# A nanobody against a NadR/Ttd14 AAA domain-containing protein

The starting design is a 126-residue nanobody modelled against a NadR/Ttd14 AAA domain-containing protein from Pseudomonadota, whose sequence here may cover just one domain. All structures and outcomes are computed predictions, and none has been checked by experiment.

Target sequence: MSMKLDPACFRVVITGSESTGKTSLATELAAFFGCPASPEAARLYVEDHPRALTVHDVEPIAQRQTELLQTAIQAGKNLVIHDTDLWSTVLYADYYYRYRSDSLCRDAEALSADLYLLCDIDLPWMPDPPFRDQGESDNRAVLHARFIEMLNRHRLSWVTISGLGEERIDLAIRTVEAACRTQGVLT

Starting design: QVQLQESGGGLVAAGGSLRLSCAASGNKDKFNAMGWYRQAPGKERELVASITIFGIAAYADSVKGRFTISRDNAKNTVYLAMASLKPEDTAVYYCAAGWGGINPRNVSRHFPPDYWGQGTQVTVSS

Predicted complex (target, then binder):
Amino acid sequence: MSMKLDPACFRVVITGSESTGKTSLATELAAFFGCPASPEAARLYVEDHPRALTVHDVEPIAQRQTELLQTAIQAGKNLVIHDTDLWSTVLYADYYYRYRSDSLCRDAEALSADLYLLCDIDLPWMPDPPFRDQGESDNRAVLHARFIEMLNRHRLSWVTISGLGEERIDLAIRTVEAACRTQGVLT
Amino acid sequence: QVQLQESGGGLVAAGGSLRLSCAASGNKDKFNAMGWYRQAPGKERELVASITIFGIAAYADSVKGRFTISRDNAKNTVYLAMASLKPEDTAVYYCAAGWGGINPRNVSRHFPPDYWGQGTQVTVSS
């Protein structure tokens, strides 16, 4: 049976490295379109387990991410916004722990979205504060390139969302509107 | 075998208009991105415009407001409507396609084409 439960449902994933405003963008898009959304499982997991993550957390996070994606899809709307998906779990598991699971990759593929909005690391001379966990410019640039490589390798449709404040939100809204119009999705 | 076939090039007076077309064939999956590059004599090939399967377009600053890229997914074809042409637009225009995405704010990033057309000459006379 297909992991995709509603082929008429258009799904958009907000993805990218940490500290790029993914969660706020996903929240604003879902509010603007009045559509279901799913949160990032890793964020919720860390709130429940306030400690450094290890490789043993990868599969529990993946299971929770799967459940969150499926819950949003089953809400019965023609548009769904996801704050990340299993492809983020695949990438981070490999990057931080060198953990590579064929079943995780198959699950990520089966639950792939229609459109990926890749949050830019925003202007090379506007660095993040130096004391954030994954906010250093060098780490974000490496992860950003890794996301692009992964999206390309798996032939996922993606667009970079860049800019600051309202311009960033407006670009994301226009991008989703254009995609919905092209696919005949009523918003 | 994937092929990209350009048409619509030619000679046009400054201020004139031209419409390029590029039909793709032989691809099993539709390309995420299609676009146009150009190369003037002695210059490096540069991205002119690109468009995703969902109609999201990006333009080089030098052509913004004058060129319009569009795409017909059913015909597997991309178009470049060029208006207000200038002599500096003279170049060989290449159709390009691939599975990478686009960056609407920086056309020089994030569109590595997997396939190229043979090119079509556009010459703008003063």

Numbering runs sequentially along each chain and follows no antibody scheme. The binder's loops gather around the target's strand at W158 to T160 and the nearby helices. In CDR1, N32 hydrogen-bonds to target S157. In CDR2, F54 sits among target F10, D114, L115, S157, A179 and Q183, while I56 rests against target V159 and T175.

In CDR3, I102 makes a backbone-to-backbone hydrogen bond with target T160, and N103 and P104 lie along the same strand. Binder W99 leans on target R155, binder R105 forms a salt bridge with target E167, and binder H110 meets target I148 and W158. Each mutant is made from the running best, initially this design, and compared with it.

1. Changing W to E at position 99 gives a mutant that is predicted to bind far more weakly. The tryptophan lies against target R155, whereas the glutamate mutant has no reliable placement on the target. Glutamate could in principle pair with arginine, so the result suggests that a broad aromatic face matters more here than an opposite charge. The starting design stays.

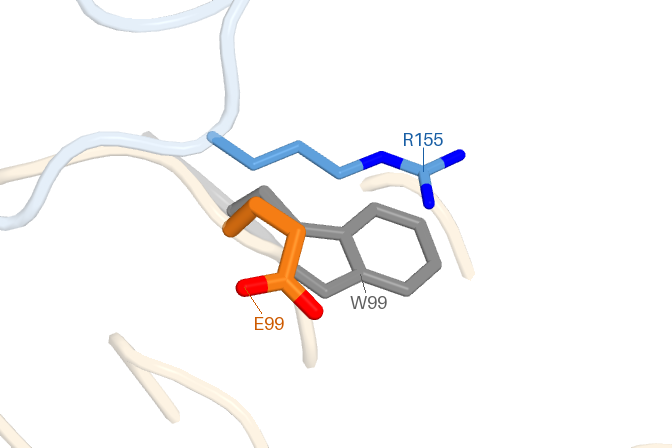
W to E at position 99 beside target R155, with the old side chain in gray, the new one in orange and the target in blue. Dashes in these pictures mark polar contacts in a single prediction; the text goes by what most predictions agree on, which may be fewer bonds.

2. This mutant combines W to Q at position 99 with R to H at position 109, and predicted binding is much weaker. Binder R109 has no consistent target partner at this stage, while W99 covers target R155. The new complex is too uncertain to interpret. Losing the tryptophan is the likelier cause, given the first mutant, but the mutations are not separated.

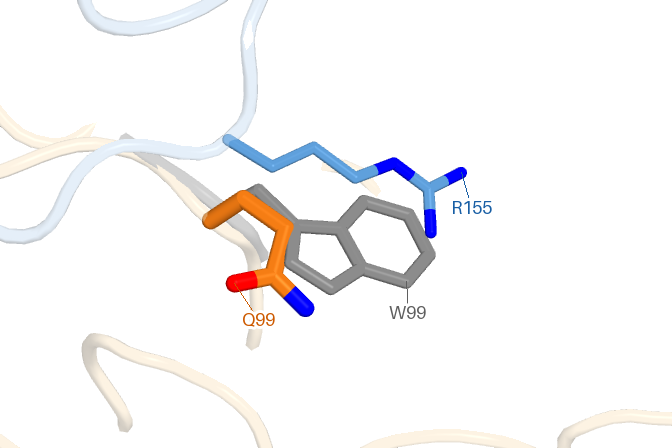
W to Q at position 99, shown with target R155.

3. With P to L at position 112, the binder is predicted to bind more weakly. This CDR3 proline only grazes target N152, and leucine finds no lasting contact. So small a contact hardly explains the outcome. Proline restricts its own backbone and may help to shape the loop, and it remains in the running best.

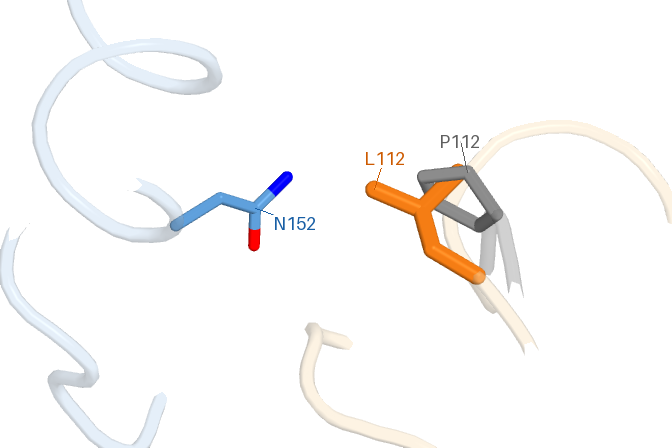
P to L at position 112, shown with target N152.

4. Mutating P to T at position 104 weakens predicted binding. Proline rests on target V159, whereas threonine hydrogen-bonds to target T160 through both backbone and side chain. Next door, binder R105 gains a salt bridge to target D120 and loses its hydrogen bond to the backbone of target S162. The added polar contacts apparently fail to repay the loss of proline's rigid, nonpolar ring.

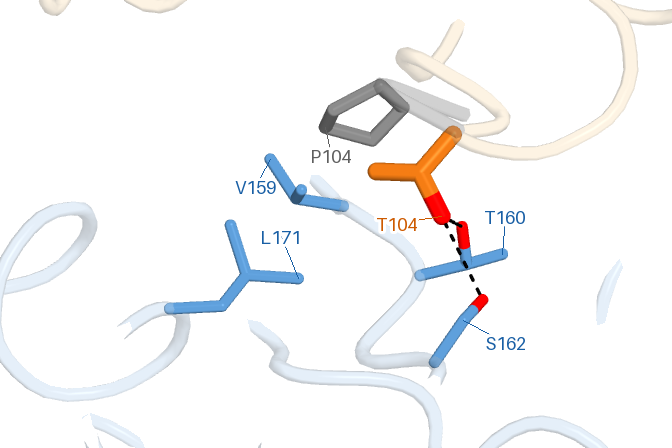
P to T at position 104 among target V159, T160, S162 and L171.

5. The mutations N to K at position 103 and R to K at position 105 together make predicted binding far weaker. Beforehand, N103 touches target T160 and R105 engages target S162 and E167. Afterwards, no dependable binding arrangement emerges. Lysine keeps arginine's charge but lacks its flat hydrogen-bonding group, and extra positive charge at 103 may also be unwelcome. Either mutation could be responsible.

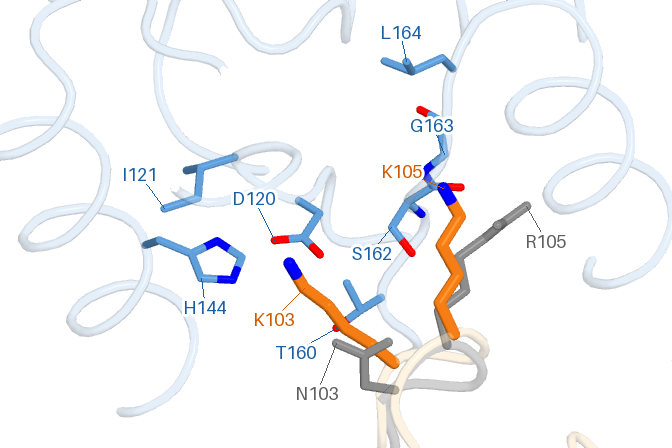
N to K at position 103 and R to K at position 105, overlaid on the earlier design's pose near target D120, T160, S162 and G163.

6. A mutant carrying I to M at position 102 and N to I at position 103 is predicted to bind much more weakly. Both original residues meet target T160, with I102 doing so through its backbone, and the mutant's contacts cannot be assigned. Methionine offers the same backbone groups, but new side chains could alter the loop shape that presents them. Neither mutation is kept.

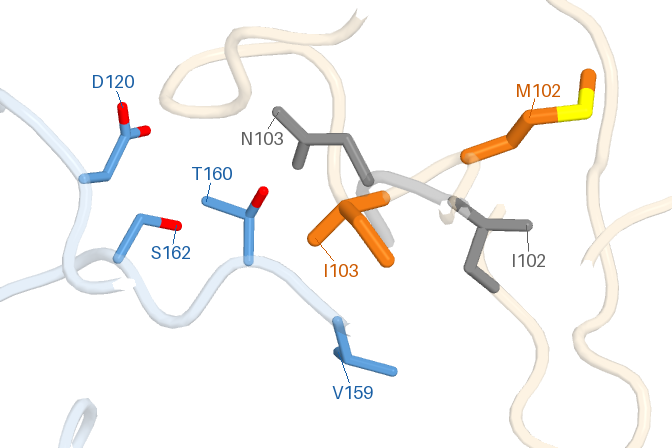
I to M at position 102 and N to I at position 103, with target D120, V159, T160 and S162.

7. Pairing I to Y at position 53 with P to N at position 104 sharply weakens predicted binding. I53 in CDR2 brushes target S157 and T182, and P104 sits against target V159. The mutant cannot be placed with confidence. Tyrosine may crowd the surface, or asparagine may loosen CDR3, as threonine possibly does at the same position.

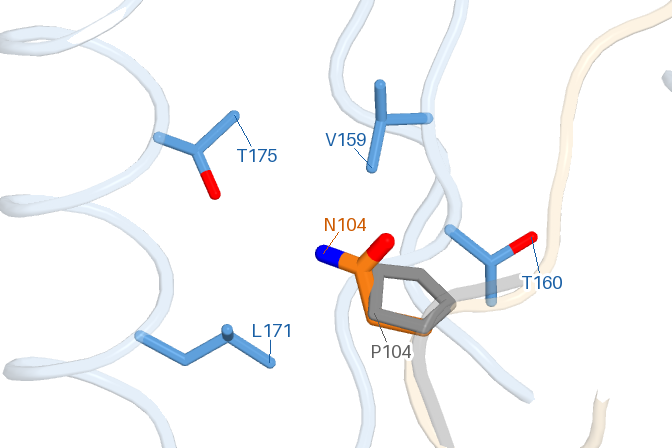
P to N at position 104 among target V159, T160, L171 and T175.

8. With W to D at position 99 alone, the mutant is expected to bind far more weakly. The ring that covers target R155 is gone, and the modelled complex becomes unreliable. Both acidic residues now give the same answer, supporting the inference that this position needs tryptophan's bulk or its cation–π attraction to arginine.

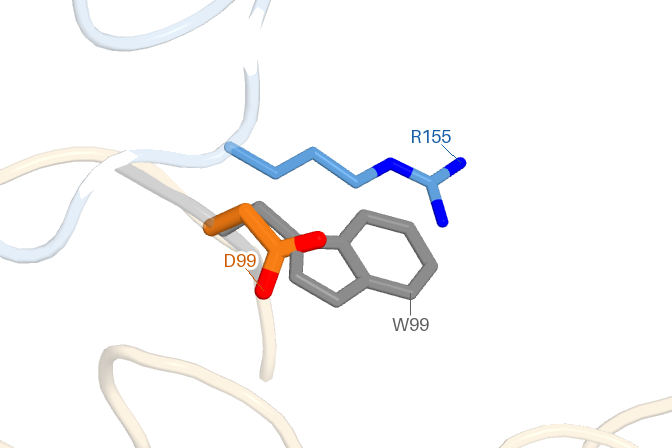
W to D at position 99, overlaid on the earlier design's pose beside target R155.

9. Next come N to P at position 103 and P to F at position 112, and predicted binding falls steeply. The original residues touch target T160 and, faintly, N152, but where their replacements sit is unresolved. Adding a proline at one site and removing one at another could reshape CDR3, although the share of each mutation is unknown.

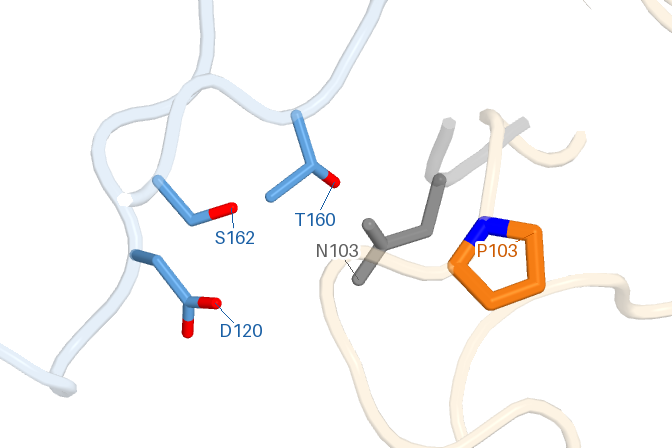
N to P at position 103, with target D120, T160 and S162.

10. Combining N to F at position 32 with P to L at position 104 yields a binder predicted to bind more weakly. F32 trades a hydrogen bond to target S157 for packing against S157 and W158. L104 still touches target V159 and adds a backbone hydrogen bond to T160. Other contacts appear, including a salt bridge from binder R109 to target D120, but binder I56 leaves target V159 and binder R105 loses its hydrogen bond to target S162. New contacts evidently need not mean a better interface, and the starting design remains the running best.

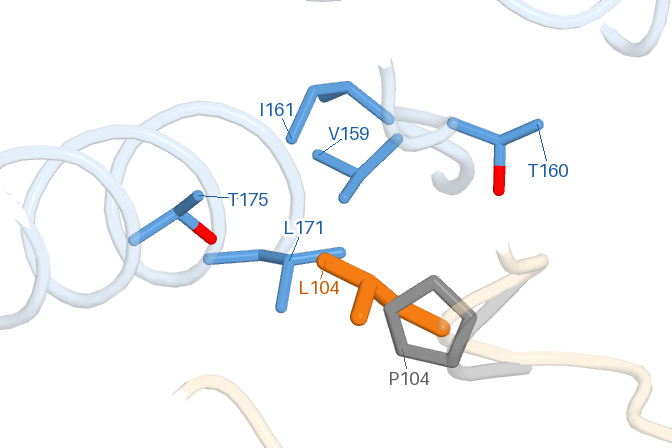
P to L at position 104 among target V159, T160, I161, L171 and T175.

11. The mutant with D to E at position 29 and F to L at position 54 is predicted to bind far more tightly. Aspartate scarcely reaches target R155, while glutamate, one carbon longer, lies against it and forms a salt bridge. L54 keeps phenylalanine's contacts with target F10, L115, A179 and Q183 and its backbone hydrogen bond to T182, but drops the polar D114 and S157. Binder N32 gains a hydrogen bond to the backbone of target W158, and binder I56 reaches target A179, though binder R105 loses its hydrogen bond to target S162. Either mutation may contribute, and both enter the running best.

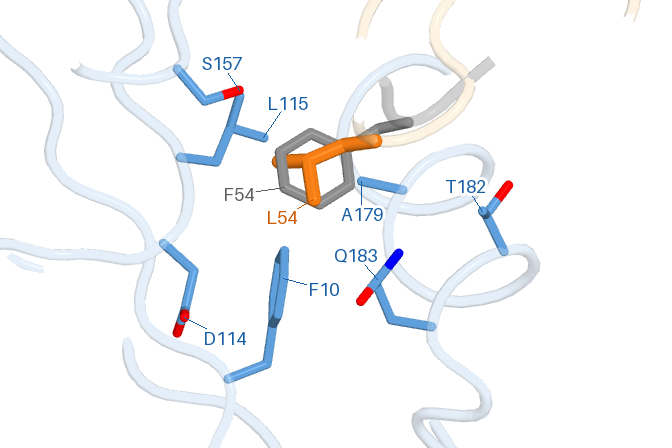
F to L at position 54 among target F10, D114, L115, S157, A179, T182 and Q183.

12. Changing E to D at position 29 along with G to L at position 55 makes predicted binding much weaker. In the running best, E29 pairs with target R155 and G55 skims target A178 and T182. The mutant has no trustworthy fit. Because the starting design docks with D29, suspicion falls mainly on leucine, which may lack room beside the helix. Both mutations are discarded.

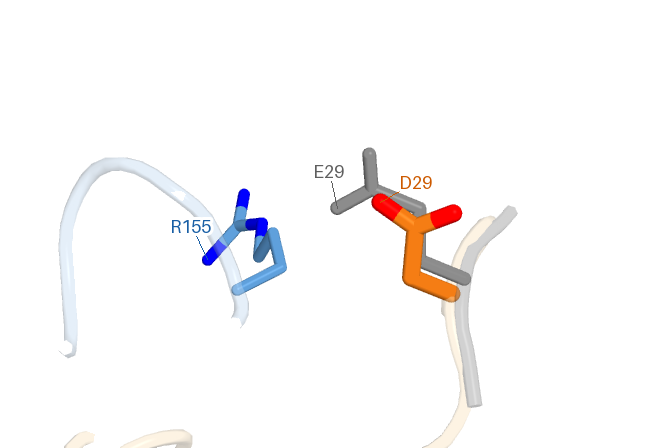
E to D at position 29, shown with target R155.

13. On its own, L to F at position 54 is predicted to weaken binding. Phenylalanine occupies the same pocket and again touches target D114. Meanwhile, binder E29 loses its packing against target R155, binder N32 its bond to the target W158 backbone, and binder I56 its contact with target L115. This reversal isolates a benefit from leucine, which stays. Its smaller size probably lets neighbouring residues settle closer.

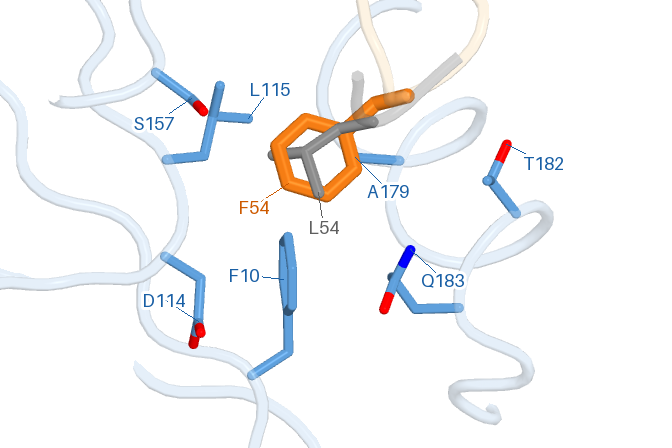
L to F at position 54 among target F10, D114, L115, S157, A179, T182 and Q183.

14. With I to T at position 56 and R to Y at position 105, the binder is predicted to bind far more weakly. I56 covers target L115, V159, T175 and A179, while R105 lies on target S162 and G163 and pairs with E167. The mutant's position on the target is uncertain. Threonine offers less nonpolar surface and tyrosine has no positive charge, so either loss could matter.

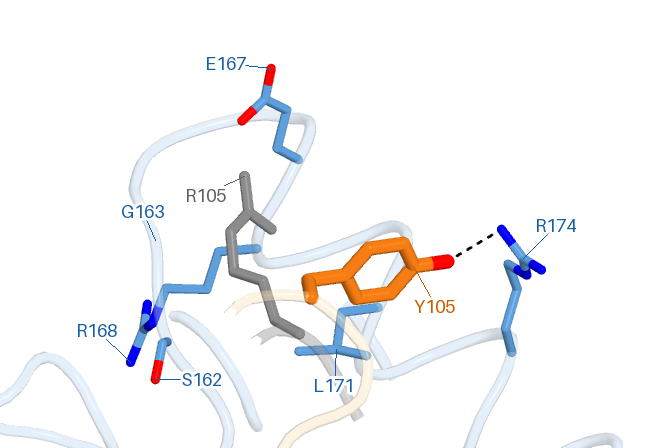
R to Y at position 105, with target S162, G163, E167, R168, L171 and R174.

15. Mutating H to Y at position 110 tightens predicted binding. Although the histidine touches the target in the starting design, it has no stable contact in the running best. Tyrosine hydrogen-bonds to target D120 and H144 and nestles against H144, I148, W158 and T160. Its larger ring and hydroxyl tip seem suited to a nonpolar patch with a polar rim. Y110 is carried forward.

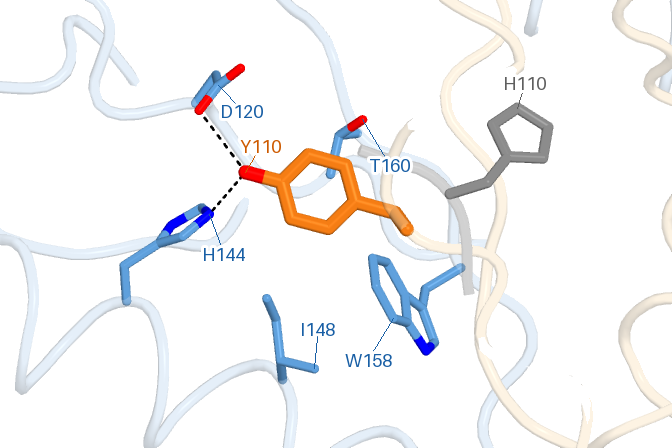
H to Y at position 110 among target D120, H144, I148, W158 and T160.

16. A mutant with G to V at position 101 and R to N at position 109 is expected to bind much more weakly. G101 lightly touches target N152 and W158, and R109 by now forms a salt bridge with target D120. No credible arrangement is found for the mutant. Valine may strain a turn that glycine allows, and asparagine cannot keep the charge pairing, but these effects are not separated.

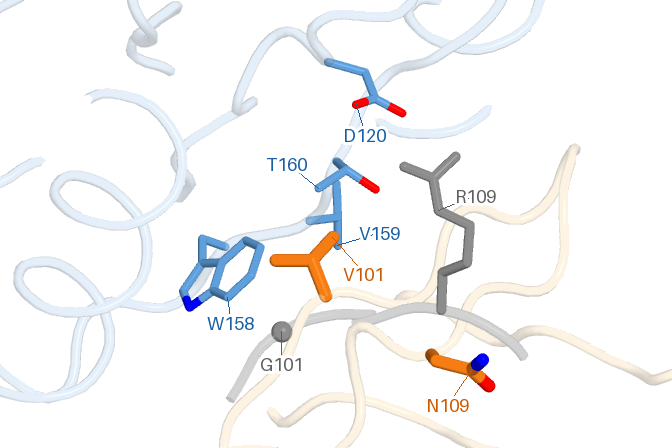
G to V at position 101 and R to N at position 109, overlaid on the earlier design's pose near target D120, W158, V159 and T160.

17. Making N to D at position 103 and N to D at position 106 gives a binder predicted to bind more tightly. D103 keeps the hydrogen bond that N103 now makes to target T160, yet sits near the like charge of target D120. Position 106 has no regular partner before or after. Binder Y110 and N32 lose hydrogen bonds to target D120 and W158 respectively, and binder E29 loses packing against target R155. The contacts do not explain the gain, and both mutations are kept.

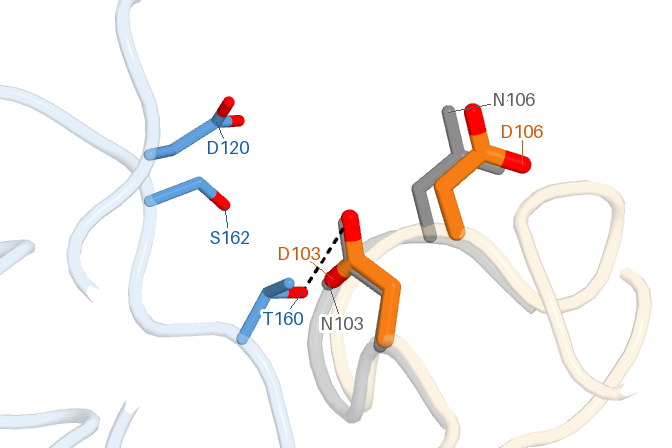
N to D at positions 103 and 106, with target D120, T160 and S162.

This mutant is the best design overall, differing from the start by E29, L54, D103, D106 and Y110. It is predicted to bind far more tightly than the starting design, and its interface is modelled with confidence.

Final design: QVQLQESGGGLVAAGGSLRLSCAASGNKEKFNAMGWYRQAPGKERELVASITILGIAAYADSVKGRFTISRDNAKNTVYLAMASLKPEDTAVYYCAAGWGGIDPRDVSRYFPPDYWGQGTQVTVSS

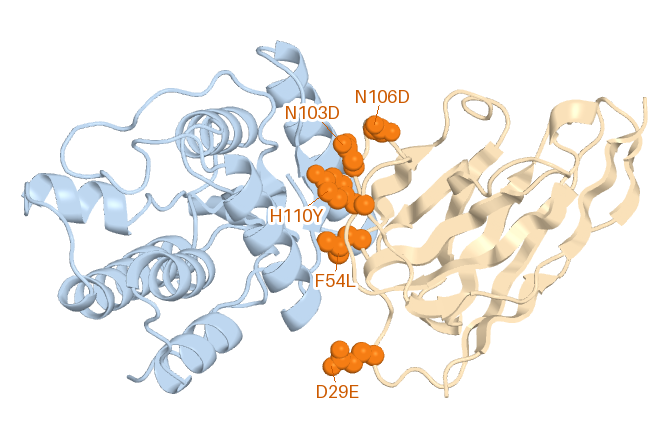
The whole final complex, with the target in pale blue, the binder in pale orange and the side chains that differ from the start as orange spheres.

The predictions favor a binder that follows the target's strand at V159 and T160 and covers the surfaces beside it. Along the strand, they favor the backbone hydrogen bond from binder I102, a small hydrogen-bonding residue at 103 and proline at 104. Aspartate at 103 is supported only together with aspartate at 106. In CDR2, leucine is preferred to phenylalanine at 54 for the pocket around target F10, L115 and A179, with nonpolar I56 alongside. Tryptophan suits position 99 against target R155, and tyrosine suits 110 against target H144, I148 and W158. Binder E29, R105 and R109 supply salt bridges to target R155, E167 and D120 respectively, although none is tested alone.

The predictions disfavor exchanging binder W99 for an acidic residue or replacing the prolines at 104 and 112. More tentatively, because these mutations come only in pairs, they also argue against larger residues at glycines 55 and 101, against lysine, isoleucine or proline at 103, and against giving up the arginines at 105 and 109.